The target was mycoredoxin, from Actinomycetota.

Target sequence: MADAPPVTVYWRPGCGFCSSLFRSLERSELDFDRVDIWQDEDAAAFVRSVANGNETVPTVQVGDVALVNPTGRDVLAALAEAS

Starting binder sequence: HHMKVSEKKKERLFKALMKFHVNYMKDNGFSDKEIKELREETMDEDVRGEVDEVSELVEKLDIISEDEAKEIIMRIYGKQGEQMLDIGLRVLNQ

Computed backbone of the complex, before any changes:
Amino acid sequence: MADAPPVTVYWRPGCGFCSSLFRSLERSELDFDRVDIWQDEDAAAFVRSVANGNETVPTVQVGDVALVNPTGRDVLAALAEAS
Amino acid sequence: HHMKVSEKKKERLFKALMKFHVNYMKDNGFSDKEIKELREETMDEDVRGEVDEVSELVEKLDIISEDEAKEIIMRIYGKQGEQMLDIGLRVLNQ
């Protein structure tokens, strides 16, 4: 997967939707980074900038595109489009 | 006095929220085996945290409106947060 856009999942503890998303992406053997927005104020600010001022989790950035509370299929579709 | 959600009510809420997550996972193609594995790994603890969040919002309803509580949880979970609060209101007001 040379030149694939980076994938970053913004999450925080106590989030069932985050856990199910991680499992979906791991099944697809996708490389991705995780950022806990409770431990990173810049990450929280980023999420607010793409989620209408909300700290909605999970939020996923695929290259320059942000997806708010996506499914794993949504993330994979966005990745395929950006490739 | 502020309403305080008992541990018994939190356990009822845990079951209802877990059912919501299981149904959400099934709708998104998870097998029963995958759901069981995720529950054993992380989901039970995640949903326990969600119970605390929903319970806190319900406990605040003597201070804030239901619409304000809905806005708060929707900031965290989006549209799914609205469903979580609706479940909390139904279960914790029994």

Every structure and binding effect described here was predicted by computation, and none was measured.

## Mutant 1

We began with D46T and Y77H. The binder's D46 lay against target G14, C15 and G16 and hydrogen-bonded to S19. Its Y77 touched target F17 and hydrogen-bonded to R12, G14 and N69. Incorporating both was predicted to reduce affinity sharply. No reliable complex emerged, perhaps because the shorter side chains missed their partners. The starting design stayed the current lead.

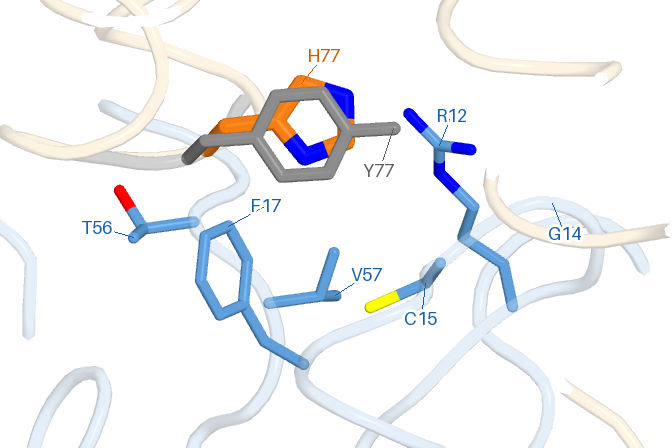
Y77H (old side chain gray, new orange) overlaid on the earlier pose, with target R12, G14, C15 and F17 in blue. Here and below, any dashes link polar atoms that lie close in one sampled model; the text follows the consensus of the predictions, so the two can differ.

## Mutant 2

Next came H21M and E34W. Binder H21 rested on target G16 and F17, while E34 formed a salt bridge with target R27. When these entered the current lead, predicted binding weakened. The docking was uncertain, though tryptophan could not have kept that salt bridge. Neither was retained.

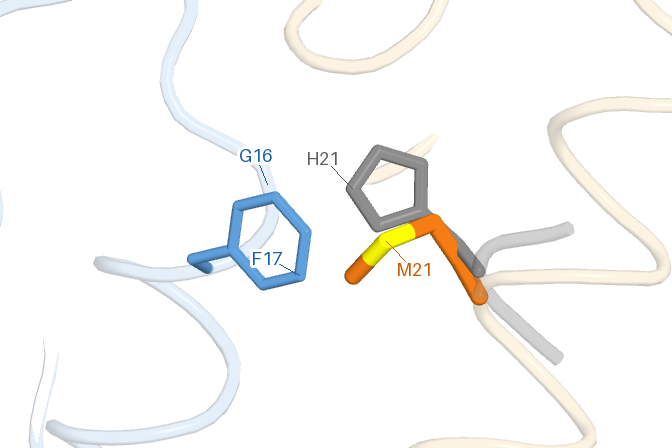
H21M beside target G16 and F17.

## Mutant 3

E50Q altered a binder glutamate that hydrogen-bonded to the backbone of target G16. Bearing this substitution, the binder was expected to bind less strongly, and we left it behind. Its placement was unresolved. G16 sits at the start of a helix, where exposed backbone NH groups plausibly preferred a negative charge.

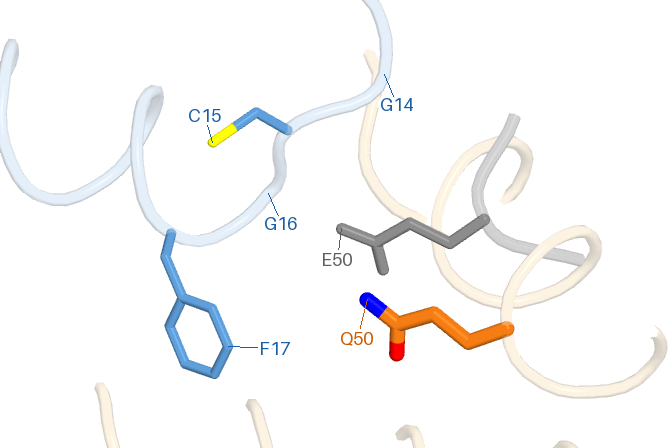
E50Q near target G14, C15, G16 and F17.

## Mutant 4

E34R and L38V changed the binder's salt-bridge partner for target R27 and a leucine nestled against target S19, S20 and R23. With both, affinity would probably fall steeply, so the lead stood. No dependable pose was found. Arginine may have repelled R27, and valine may have left a gap.

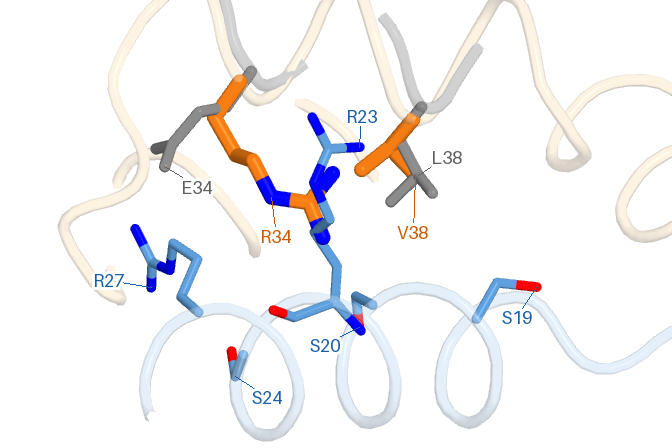
E34R and L38V overlaid on the earlier pose, by target S20, R23 and R27.

## Mutant 5

E50S and E53D shortened two binder glutamates, which contacted the target's G16 backbone and R12, respectively. In silico, the pair lowered affinity greatly and was dropped. The binding mode was unclear, but serine lacked the charge, and aspartate perhaps lacked the reach.

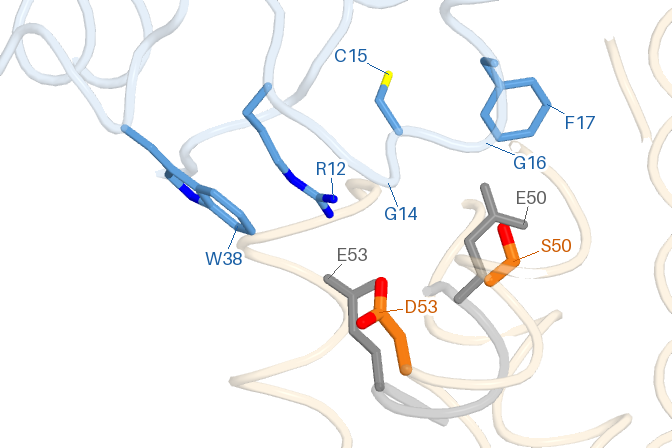
E50S and E53D with target R12, G16 and W38.

## Mutant 6

Here we had R75L and M84K. Binder R75 leaned on target N54 and made a backbone hydrogen bond to T56, while M84 touched target F17. The computed verdict was worse binding, and both were discarded. No convincing arrangement appeared. Lysine may have been too polar for the phenyl ring.

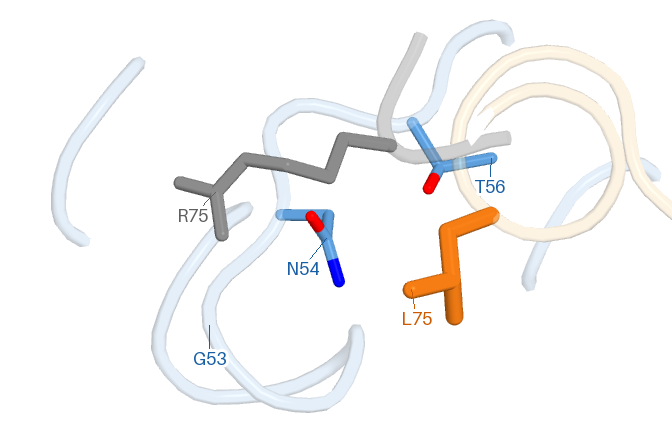
R75L near target N54 and T56.

## Mutant 7

N28S accompanied D46I. Binder N28 only grazed target T71 and R73, whereas D46 met target G14 through G16 and S19. Incorporating them was predicted to cut affinity heavily, leaving the lead unchanged. The complex was poorly defined. Isoleucine's inability to hydrogen-bond through its side chain was one possible cause.

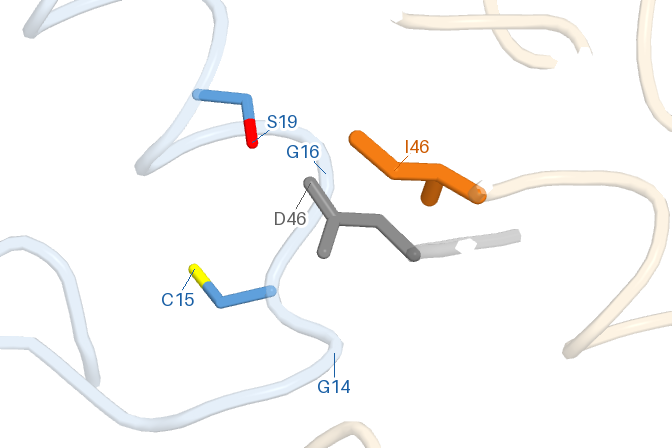
D46I facing target G14, C15, G16 and S19.

## Mutant 8

L38E and M43S replaced two hydrophobic binder residues, one against target S19, S20 and R23, the other against G16. When they were introduced, modelled binding became much weaker, and neither was kept. The binder found no trustworthy position, perhaps because nonpolar packing was lost.

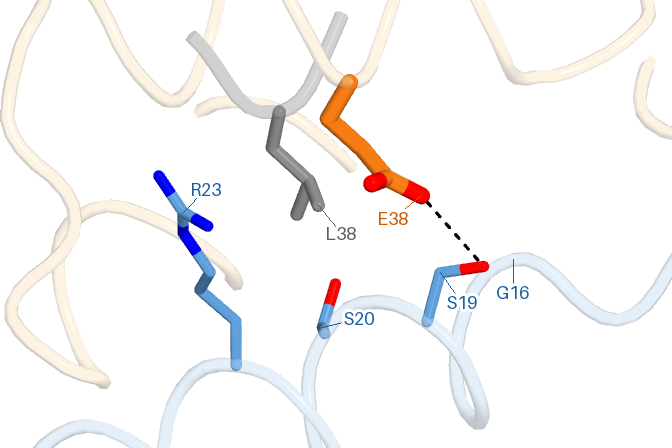
L38E beside target S19, S20 and R23.

## Mutant 9

E34Q and T42I affected the binder's salt bridge to target R27 and a loop hydrogen bond to target S19. Bearing both, the binder was expected to bind far less strongly, so we kept neither. Its orientation remained doubtful. Removing a charge and a hydroxyl together could have cost both interactions.

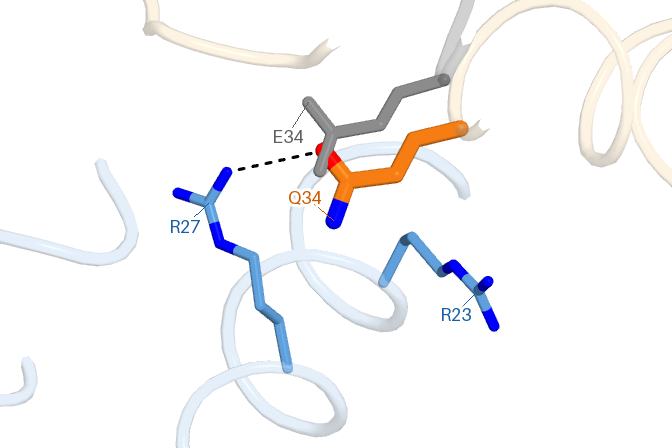
E34Q with target R23 and R27.

## Mutant 10

Then came F30W and E37V. The binder's loop residue F30 covered target S20 and R23, and E37 paired with R23's charge. With these substitutions, affinity would probably decrease, and the lead held. No firm pose resulted. Either tryptophan's bulk or the missing salt bridge could have been responsible.

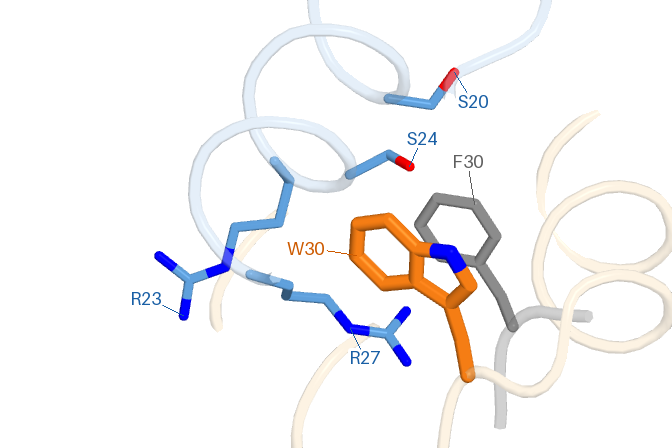
F30W against target S20, R23, S24 and R27.

## Mutant 11

L38I and E41I both involved target R23, which binder L38 touched and E41 salt-bridged. In silico, they lowered affinity and were set aside. The contacts could not be established, but isoleucine carried no charge, and its early branching may have suited this binder helix poorly.

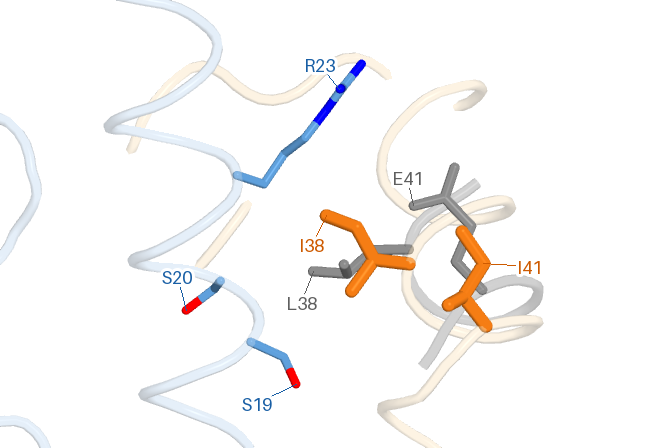
L38I and E41I near target S19, S20 and R23.

## Mutant 12

Q80N trimmed one methylene from a binder side chain lying against target F17. The predicted verdict was greatly improved binding, and this became the current lead. N80 still touched F17, while binder Y77 lost its contact with that ring. These contacts did not explain so large a gain.

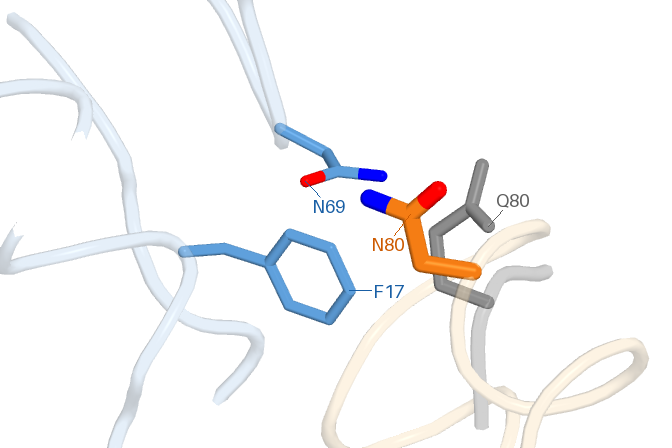
Q80N with target F17 and N69.

## Mutant 13

M84K now came alone, replacing the binder methionine on target F17. Incorporating it was predicted to reduce affinity severely, so Q80N remained the lead. No credible complex formed. Consistent with mutant 6, F17 apparently preferred a nonpolar neighbor here.

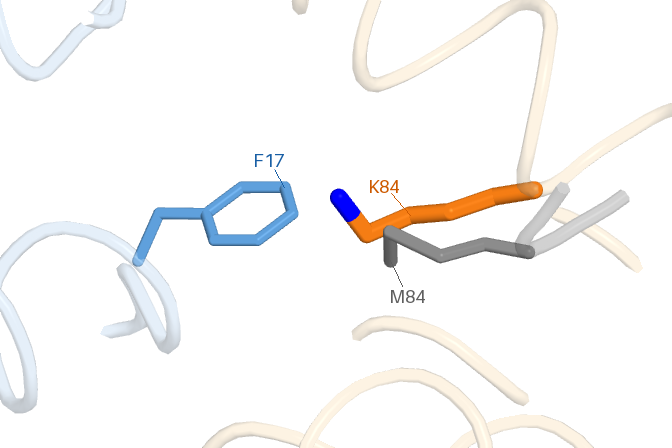
M84K beside target F17.

## Mutant 14

N28Q was combined with Y77F. Binder N28 skimmed target R27 and T71. Y77 now touched target C15 and hydrogen-bonded to the G14 backbone and, through its own backbone, to N69. When both entered the lead, predicted binding improved, and they were carried forward.

Q28 settled against target T71 and made a backbone hydrogen bond to R73. F77 gave up the G14 bond, kept C15 and N69, and added V57. Longer reach or better hydrophobic packing may have helped, but their shares were inseparable.

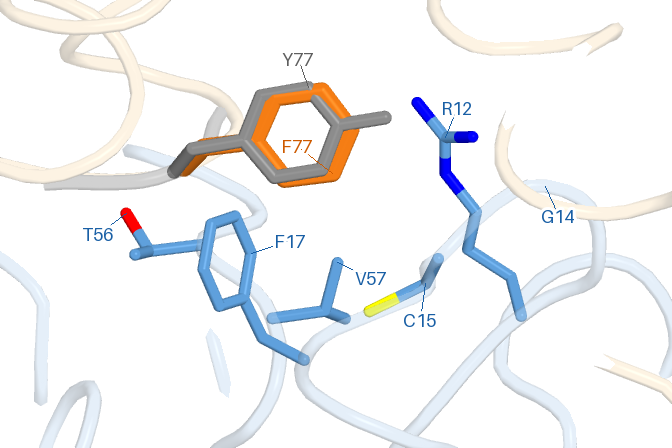
Y77F among target G14, C15, F17 and V57.

## Mutant 15

D46L and E50Y replaced the binder's two carboxylates facing target G14 through G16. Bearing them, the binder was expected to bind much less strongly, and the lead stayed. The geometry was indeterminate, though the larger, uncharged pair probably left target backbone groups without partners.

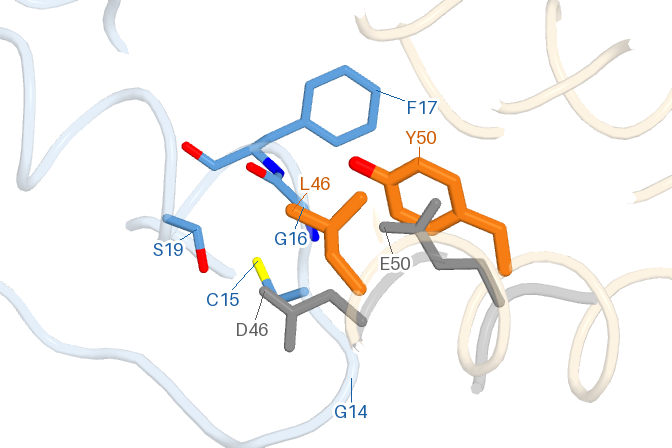
D46L and E50Y overlaid on the earlier pose, near target G14, C15, G16 and S19.

## Mutant 16

D46G removed the binder side chain that hydrogen-bonded to target G14 and S19. With it, affinity would probably plunge, so it was not adopted. G46 only brushed target G14, C15 and G16. The lost bonds likely mattered, and glycine may also have loosened the binder's helix.

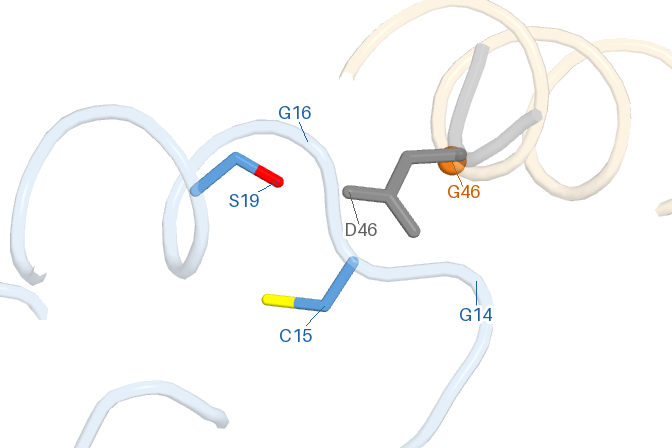
D46G opposite target G14, C15, G16 and S19.

## Mutant 17

D46Q changed that same hydrogen-bonding aspartate, while G49M altered a binder glycine with no consistent target contact. In silico, the pair raised affinity and joined the current lead.

Q46 hydrogen-bonded to the backbones of target G14 and C15, and M49 lay against target P13 and G14. Binder positions 42 and 46 both lost their bonds to target S19. A neutral amide plus new packing apparently compensated, although neither substitution was tested alone.

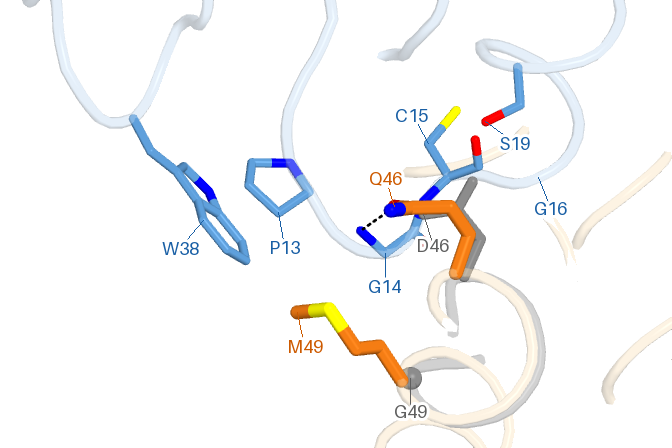
D46Q and G49M with target P13, G14, C15 and S19.

## Mutant 18

E53A and F77I changed the binder's salt bridge to target R12 and its ring against target C15 and V57. The computed verdict was far worse binding, and neither was kept. The pose was unreliable. Losing the charge, the flat ring, or both could have been the cause.

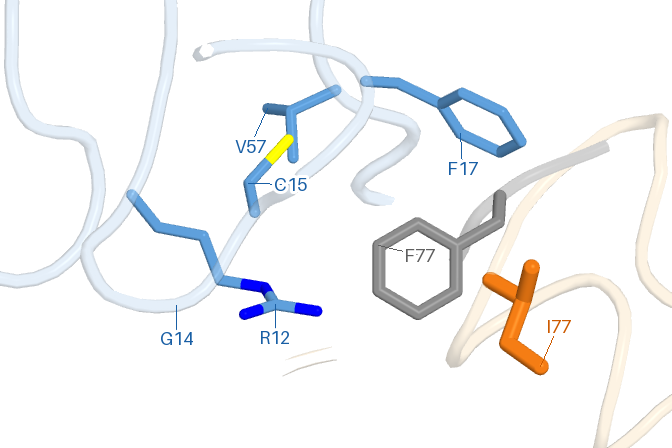
F77I near target R12, C15 and V57.

## What the predictions favored

The best design was mutant 17, carrying N28Q, D46Q, G49M, Y77F and Q80N. It was predicted to bind far better than the start, with a well-defined interface.

Final binder sequence: HHMKVSEKKKERLFKALMKFHVNYMKDQGFSDKEIKELREETMDEQVRMEVDEVSELVEKLDIISEDEAKEIIMRIFGKNGEQMLDIGLRVLNQ

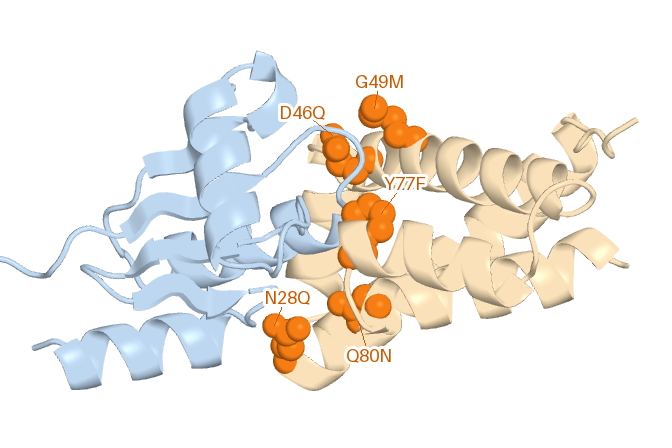
The final complex, with target pale blue, binder pale orange and substituted side chains as orange spheres.

The predictions favored surrounding target F17 with uncharged side chains: binder F20, H21, Y24, N80 and M84. Along target P13 through G16, they favored a hydrogen-bonding side chain at binder position 46, glutamate at 50, and methionines at 43 and 49, with M49 tested only alongside Q46.

Binder E34, E37 and E53 supplied negative charge to target R27, R23 and R12, while M25, F30 and L38 covered the helix around target S20. Binder residues 75 through 77 made backbone hydrogen bonds to target T56, V57 and N69. Phenylalanine at 77 and glutamine at 28 were favored as a pair.

The clearest things to avoid, each tested alone, were lysine at binder position 84, glycine at 46 and glutamine at 50. Paired substitutions also argued, less directly, against replacing L38, altering the glutamates facing target arginines, or putting an aliphatic side chain at 46 or 77.